The starting design is a 79-residue minibinder that lays its second and third helices against a DUF86 domain-containing protein from Hyphomicrobiaceae.

Target: MKAMKDVLIPLHDILSEIEFLHSIRDRSTFEQFKASSSDLRAAAYSVMVISEAVRRIPEDWLAEYPATPWHAIRSIGNKLRHEYQRVSEAILWGIIADSAVELEVTLRDMLGKRART

Starting design: MTIAEQVRAYAERHMERRGLTTPAVRREVEEIVARAVSRGARRERRGGPLSAEEIEQLLEVAFLEIDLLLDQAEAEARQ

Here is the predicted structure of the unmutated complex.
Amino acid sequence: MKAMKDVLIPLHDILSEIEFLHSIRDRSTFEQFKASSSDLRAAAYSVMVISEAVRRIPEDWLAEYPATPWHAIRSIGNKLRHEYQRVSEAILWGIIADSAVELEVTLRDMLGKRART
Amino acid sequence: MTIAEQVRAYAERHMERRGLTTPAVRREVEEIVARAVSRGARRERRGGPLSAEEIEQLLEVAFLEIDLLLDQAEAEARQ
């Protein structure tokens, strides 16, 4: 019971960050996002947190969702930490507008399956 | 040029330049293309024809995904 709860923590962490990214998307146009250094930094931080948390999900769970680009998700955090200049505002917005929505669907399905076992 | 054509053209140039043209890499590139197209279609359902800015956003994410794919493939080849 406790071991299963601990292994679900990364899923909850990722979903919490995705909800934060949704709040940015819902209150901003892309132009407003680009003009807000605080939102840019907050979005970059949330993406780094998501990227790191995915590393803590069991590989056999990830394998059930082959359409999700797990390698890219794990790698983007490293780009943000070491090569931030290569991650444009357009990339961050695309993550907020498209990628985070897709990942939420995957993780809610994963969580539903694993919470029953 | 369509989003699919632009993403494929980017991938082909960079696979050739880096010497990473394999069936496995090509399969992954097609998955990236499919995601970019699907994202564009979803945006169109919400807001009508894609603006130049929206196309840029879709392409930049796809190009980053290709760069990350090729970085991984190159690292594996060097092991």

Helix 2 offers arginines to the target's acidic Asp98 and Glu102, while helix 3 covers a largely nonpolar surface around the target's Ile91. All structures and binding outcomes here are computed predictions, not laboratory measurements.

Each mutant is made from and compared with the reference, the best design so far. Mutated residues are the binder's, and the partners they touch are the target's.

## Mutant 1

Problem: Arg42 forms a salt bridge with Glu102, Leu58 grazes Asp98, and Glu60 hydrogen-bonds to Ser88 beside Ala90 and Ile91. What does Arg42→Asn/Leu58→Met/Glu60→Ile do?

Solution: It is computed to be strongly unfavorable, with no reliable placement on the target. Removing two polar links may be responsible.

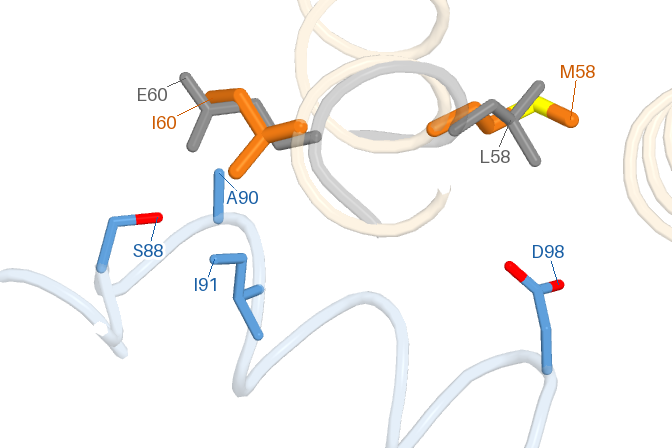
Glu60→Ile/Leu58→Met overlaid on the reference pose, with old side chains gray, new ones orange, and target Ser88, Ala90, Ile91 and Asp98 blue. Dashes in these pictures mark polar contacts in a single prediction; only those that persist from model to model count as bonds in the text.

## Mutant 2

Problem: Arg35 touches Pro69 and hydrogen-bonds to Ala67's backbone, Arg39 pairs with Glu102, and Val61 meets Ile91 and Gly94. How does Arg35→Leu/Arg39→Lys/Val61→Leu fare?

Solution: The set is computed to be very unfavorable, and its position is uncertain. Lysine keeps the charge, so arginine's reach or valine's compactness may matter.

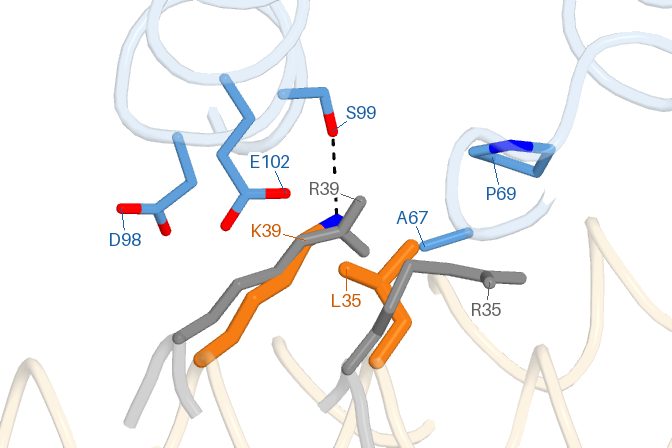
Arg39→Lys/Arg35→Leu with target Ala67, Pro69, Asp98 and Glu102.

## Mutant 3

Problem: Ser38, in helix 2, has no lasting target contact. What follows from Ser38→Arg?

Solution: This is computed to be favorable and becomes the reference. Arg38 has no lasting partner either, so contacts do not explain the gain, though extra positive charge may suit the acidic patch.

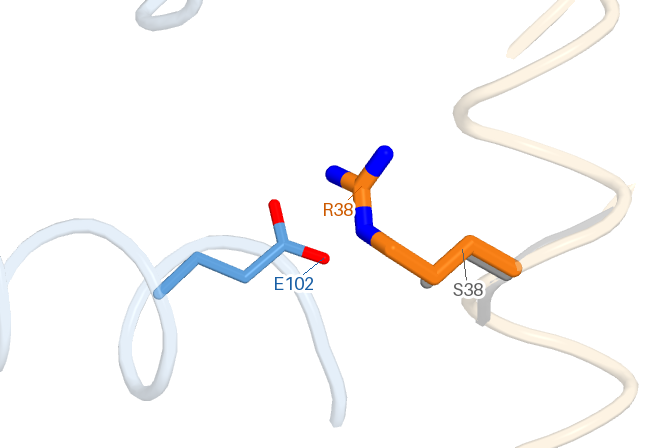
Ser38→Arg with target Glu102.

## Mutant 4

Problem: Arg35 rests on Pro69, Arg39 on Asp98 and Glu102, and Glu56 on Ala90. What about Arg35→Met/Arg39→His/Glu56→His?

Solution: Computed to be highly unfavorable, it finds no convincing pose. Histidine, short and mostly neutral, probably cannot replace Arg39's salt bridge, although the other mutations may contribute.

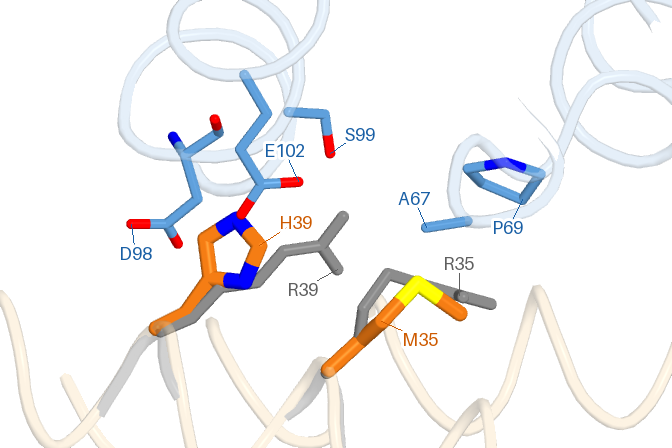
Arg39→His/Arg35→Met overlaid on the reference pose, with target Pro69, Asp98 and Glu102.

## Mutant 5

Problem: Arg39 pairs with Glu102, Glu53 touches Phe30 near the like-charged Glu31, and Glu56 meets Ala90. How does Arg39→Tyr/Glu53→His/Glu56→Val compare?

Solution: It is computed to be sharply unfavorable and cannot be placed with confidence. Any relief of repulsion may be outweighed by losing Arg39's charge.

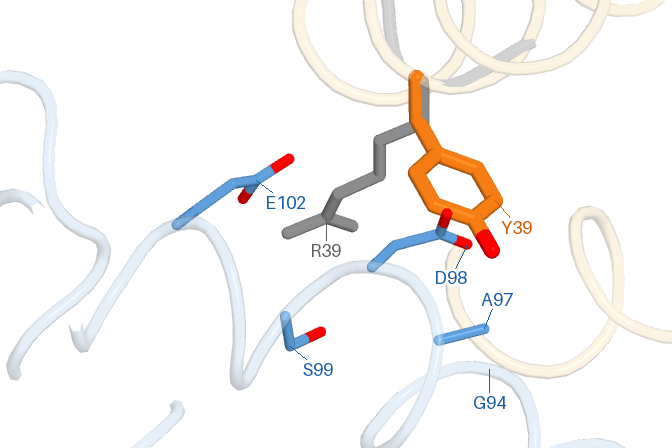
Arg39→Tyr overlaid on the reference pose, with target Asp98, Ser99 and Glu102.

## Mutant 6

Problem: Arg42 now skims Ala97, Asp98 and Val101, Glu60 touches Ala90 and Ile91, and Leu64 meets Ile91. What does Arg42→Trp/Glu60→Gln/Leu64→Ala do?

Solution: The result is computed to be strongly unfavorable. Trp42 lies against Glu102 and Val105, Gln60 makes only faint contacts, and Ala64 retains Ile91. The binder shifts, perhaps to accommodate tryptophan, gaining some packing but losing Arg39's salt bridge and Arg35's contact with Pro69.

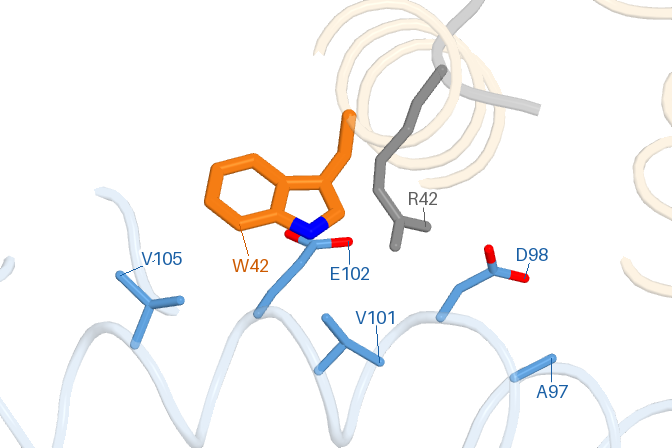
Arg42→Trp with target Val101, Glu102 and Val105.

## Mutant 7

Problem: Leu68, in helix 3, sits against Ala72, Ser75 and Lys79. What is the effect of Leu68→Phe?

Solution: It is computed to be very unfavorable. Phe68 keeps those partners and adds Ile76 and a backbone hydrogen bond to His71, while Arg42 settles against Val101. These contacts do not explain the decline.

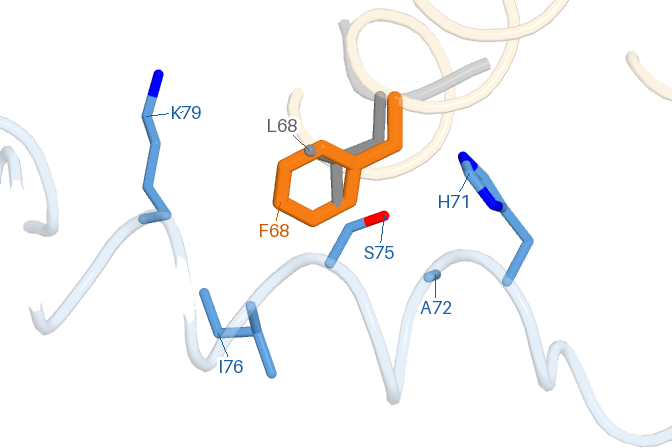
Leu68→Phe with target His71, Ala72, Ser75, Ile76 and Lys79.

## Mutant 8

Problem: Glu60 lies against Ala90 and Ile91. What happens with Glu60→Gln alone?

Solution: The change is computed to be about neutral, and the reference stays. Gln60 keeps both contacts, suggesting that charge is dispensable here.

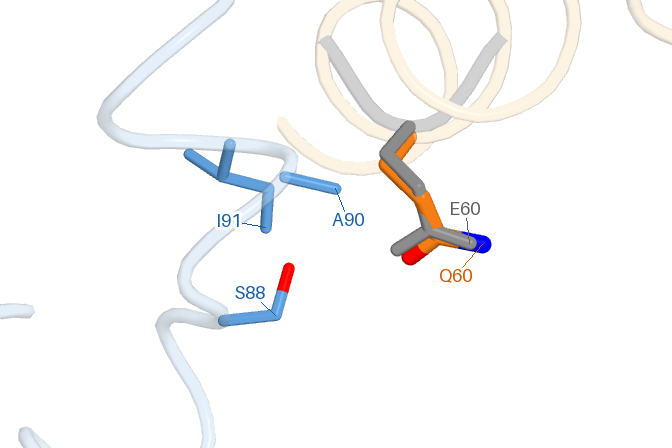
Glu60→Gln with target Ser88, Ala90 and Ile91.

## Mutant 9

Problem: Arg43 pairs with Asp98, Glu53 touches Phe30, Gln57 meets Phe30, Ala90 and Trp93, and Gln72 hydrogen-bonds to His71. How does Arg43→Tyr/Glu53→Ile/Gln57→Tyr/Gln72→His fare?

Solution: Together these are computed to be highly unfavorable, leaving no dependable pose. A lost salt bridge and crowding at position 57 are plausible causes.

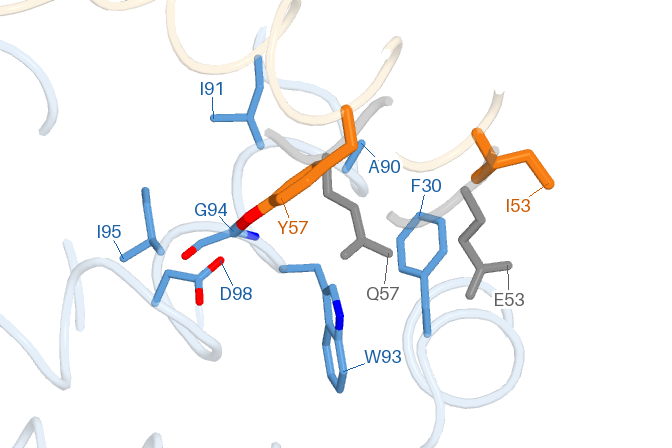
Gln57→Tyr/Glu53→Ile with target Phe30, Ala90 and Trp93.

## Mutant 10

Problem: Glu53 touches Phe30, Val61 covers Ile91 and Gly94, and Gln72 bonds to His71. What about Glu53→Asn/Val61→Ala/Gln72→Leu?

Solution: This is computed to be strongly unfavorable, with docking unresolved. Alanine may underfill the nonpolar center, and leucine's side chain cannot hydrogen-bond.

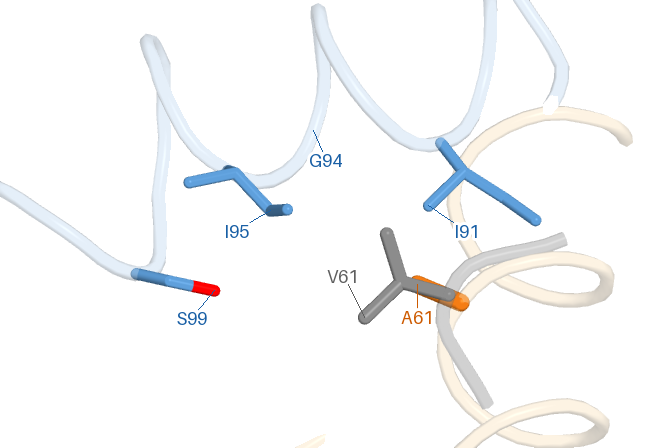
Val61→Ala with target Ile91, Gly94 and Ile95.

## Mutant 11

Problem: Arg42 brushes Asp98 and its neighbors, Gln57 meets Phe30, Ala90 and Trp93, and Gln72 bonds to His71. What does Arg42→Val/Gln57→Arg/Gln72→Asp do?

Solution: It is computed to be sharply unfavorable, and no trustworthy arrangement emerges. The new charges may suit both glutamine sites poorly, while helix 2 loses a positive one.

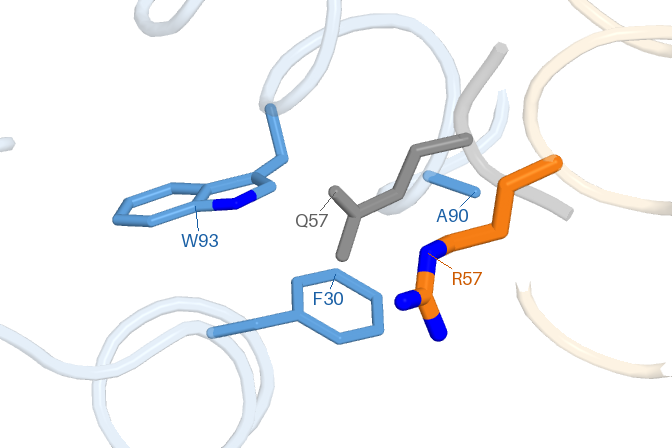
Gln57→Arg with target Phe30, Ala90 and Trp93.

## Mutant 12

Problem: Glu60 touches Ala90 and Ile91, Leu68 meets Ala72, Ser75 and Lys79, and Asp71 forms a salt bridge with Lys79. How does Glu60→Gln/Leu68→Phe/Asp71→Glu compare?

Solution: The trio is computed to be roughly neutral and is not kept. Gln60 retains its partners, Phe68 again adds His71 and Ile76, and Glu71 only grazes Lys79. Phenylalanine's effect apparently depends on the accompanying mutations.

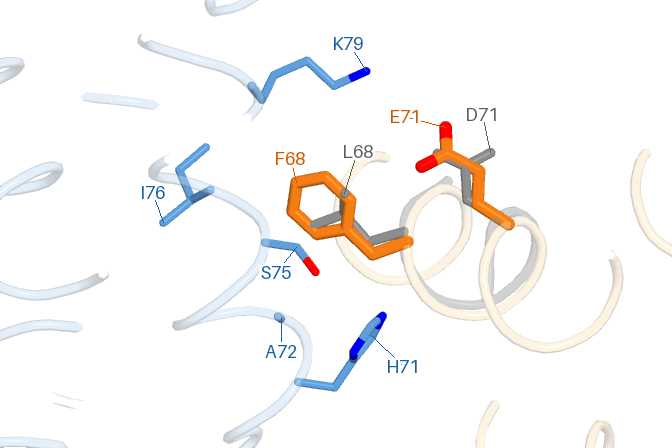
Leu68→Phe/Asp71→Glu with target His71, Ile76 and Lys79.

## Mutant 13

Problem: Arg35 touches Pro69, Arg43 pairs with Asp98, and Gln57 meets Phe30, Ala90 and Trp93. What follows from Arg35→Val/Arg43→Gln/Gln57→Phe?

Solution: Computed to be very unfavorable, this mutant lacks a reliable pose. Losing two arginines may lessen attraction to the target, and the ring may fit poorly.

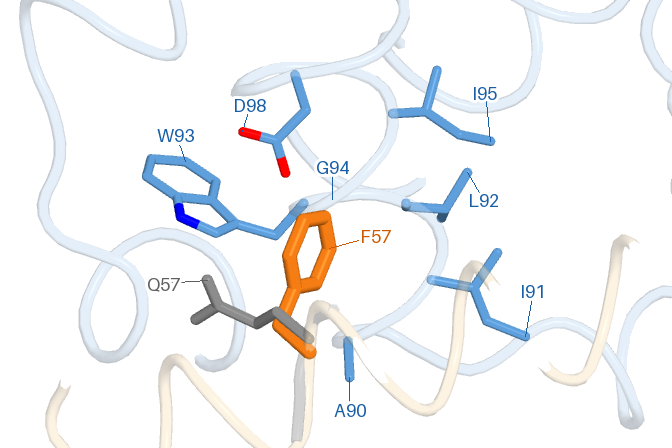
Gln57→Phe overlaid on the reference pose, with target Ala90, Trp93 and Gly94.

## Mutant 14

Problem: Arg42 skims Ala97, Asp98 and Val101, Arg43 pairs with Asp98, Gln57 meets Phe30, Ala90 and Trp93, and Gln72 bonds to His71. What about Arg42→Lys/Arg43→Ala/Gln57→Ile/Gln72→Tyr?

Solution: It is computed to be strongly unfavorable. Lys42 grazes only Val101, Ala43 has no partner, Ile57 loses Trp93, and Tyr72 touches His71 without bonding. Val61 also leaves Ile91. These losses probably outweigh a new salt bridge from binder Asp67 to target Arg86.

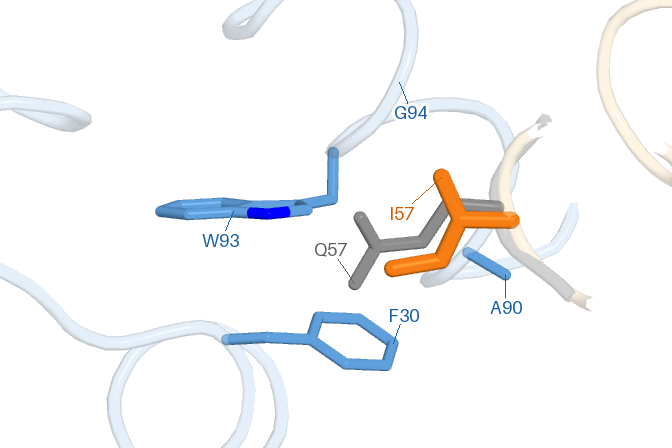
Gln57→Ile with target Phe30, Ala90 and Trp93.

## Mutant 15

Problem: Arg46 has no stable partner, Glu56 touches Ala90, Leu68 meets Ala72, Ser75 and Lys79, and Gln72 bonds to His71. How does Arg46→Gln/Glu56→Asp/Leu68→Phe/Gln72→Lys fare?

Solution: The set is computed to be favorable, and all four mutations enter the reference. Gln46 stays free, Asp56 scarcely reaches Ala90, and Lys72 touches His71 without bonding. Phe68 adds Ile76 and its backbone hydrogen bond to His71. Those same contacts accompany a large decline in mutant 7, so the gain probably depends on the other mutations.

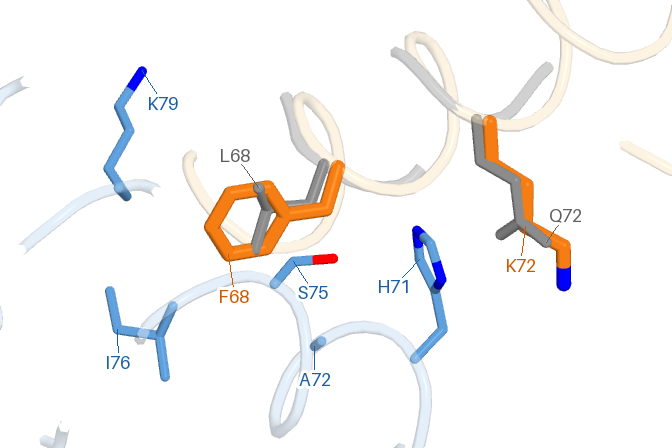
Leu68→Phe/Gln72→Lys with target His71, Ala72, Ser75, Ile76 and Lys79.

## Mutant 16

Problem: Glu54 has no lasting contact, Leu58 grazes Asp98, and Glu60 bonds to Ser88 while touching Ala90 and Ile91. What does Glu54→Gln/Leu58→Ile/Glu60→Gln do?

Solution: It is computed to be favorable and becomes the reference. Contacts hardly change, with Gln60 keeping Ser88 and Ile91 but not Ala90. Shedding two negative charges may help near an acidic surface, though no single mutation can be credited.

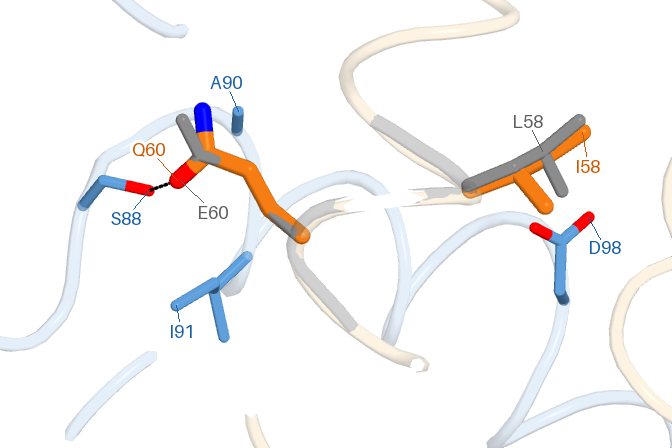
Glu60→Gln/Leu58→Ile with target Ser88, Ala90, Ile91 and Asp98.

## Mutant 17

Problem: Arg43 pairs with Asp98, Glu53 touches Phe30, Gln60 bonds to Ser88, and Lys72 rests on His71. What follows from Arg43→Asn/Glu53→Gln/Gln60→Ile/Lys72→Asn?

Solution: This is computed to be highly unfavorable, with no credible placement. Removing both a salt bridge and a hydrogen bond is a likely cause.

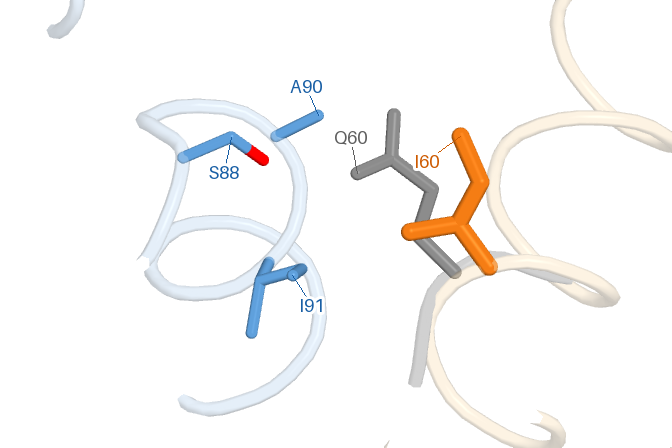
Gln60→Ile with target Ser88, Ala90 and Ile91.

## Mutant 18

Problem: Arg39 bonds to Ser99 and Glu102, Glu53 touches Phe30 near Glu31, Gln60 meets Ser88 and Ile91, and Phe68 reaches from His71 to Lys79. How does Arg39→Leu/Glu53→Arg/Gln60→Glu/Phe68→Leu compare?

Solution: It is computed to be strongly unfavorable. Salt bridges appear from binder Arg53, Arg38 and Asp71 to target Glu31, Glu102 and Lys79, respectively. However, Leu39 makes no polar links, Glu60 and Val61 lose Ile91, and Leu68 loses His71 and Ile76. The added charge pairs apparently cannot compensate.

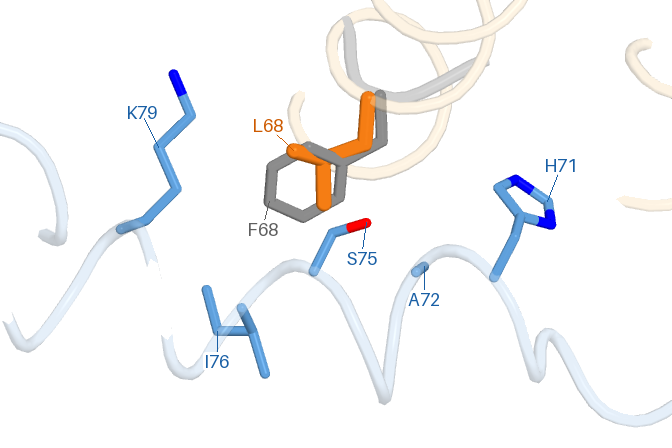
Phe68→Leu with target His71, Ala72, Ser75, Ile76 and Lys79.

## Mutant 19

Problem: Arg35 touches Pro69 and bonds to Ala67's backbone, Arg42 bonds to Ala97's backbone and pairs with Asp98, and Glu53 meets Phe30. What about Arg35→Phe/Arg42→Val/Glu53→Phe?

Solution: The combination is computed to be very unfavorable, and its pose is uncertain. Nonpolar side chains presumably cannot replace the arginines' polar links.

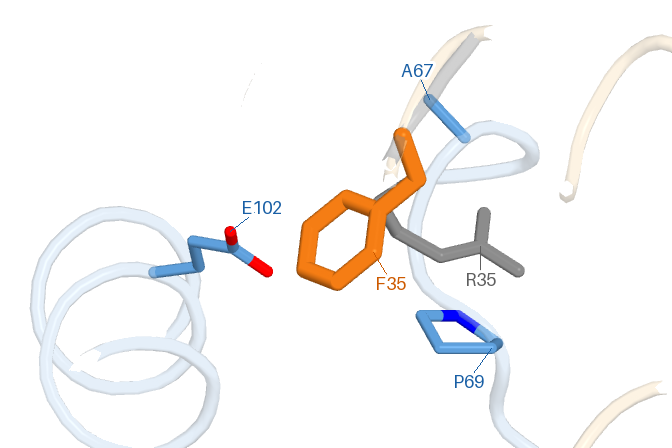
Arg35→Phe overlaid on the reference pose, with target Ala67, Pro69 and Glu102.

## What the target wants

The best design is mutant 16, computed to be far more favorable than the start. It carries Ser38→Arg/Arg46→Gln/Glu54→Gln/Glu56→Asp/Leu58→Ile/Glu60→Gln/Leu68→Phe/Gln72→Lys, and its interface is predicted with confidence.

Final design: MTIAEQVRAYAERHMERRGLTTPAVRREVEEIVARAVRRGARRERQGGPLSAEQIDQILQVAFLEIDFLLDKAEAEARQ

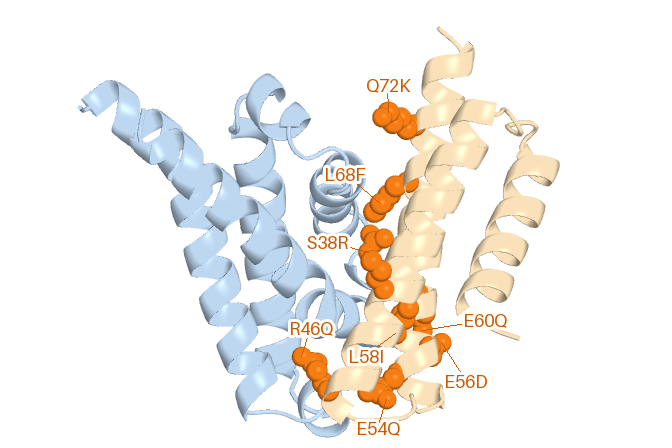
The final complex, with the target pale blue, the binder pale orange, and side chains that differ from the start as orange spheres.

On helix 2, the predictions favor arginines: Arg39, Arg42 and Arg43 facing the target's Asp98 and Glu102, Arg35 reaching its Ala67 and Pro69, and Arg38 nearby.

On helix 3, they favor aliphatic Val61 and Leu64 over the target's Ile91, glutamine at 57 against its Ala90 and Trp93, and a hydrogen-bonding side chain at 60 for its Ser88. Less negative charge at 54 and 60 may help. Phe68 and Lys72 cover the target helix bearing His71, but phenylalanine is favored only alongside other mutations.

The predictions disfavor replacing the contacting arginines, shrinking the nonpolar center, putting bulky or nonpolar residues at 57, and placing isoleucine at 60. These warnings come from combined mutations, so each position's share remains an inference.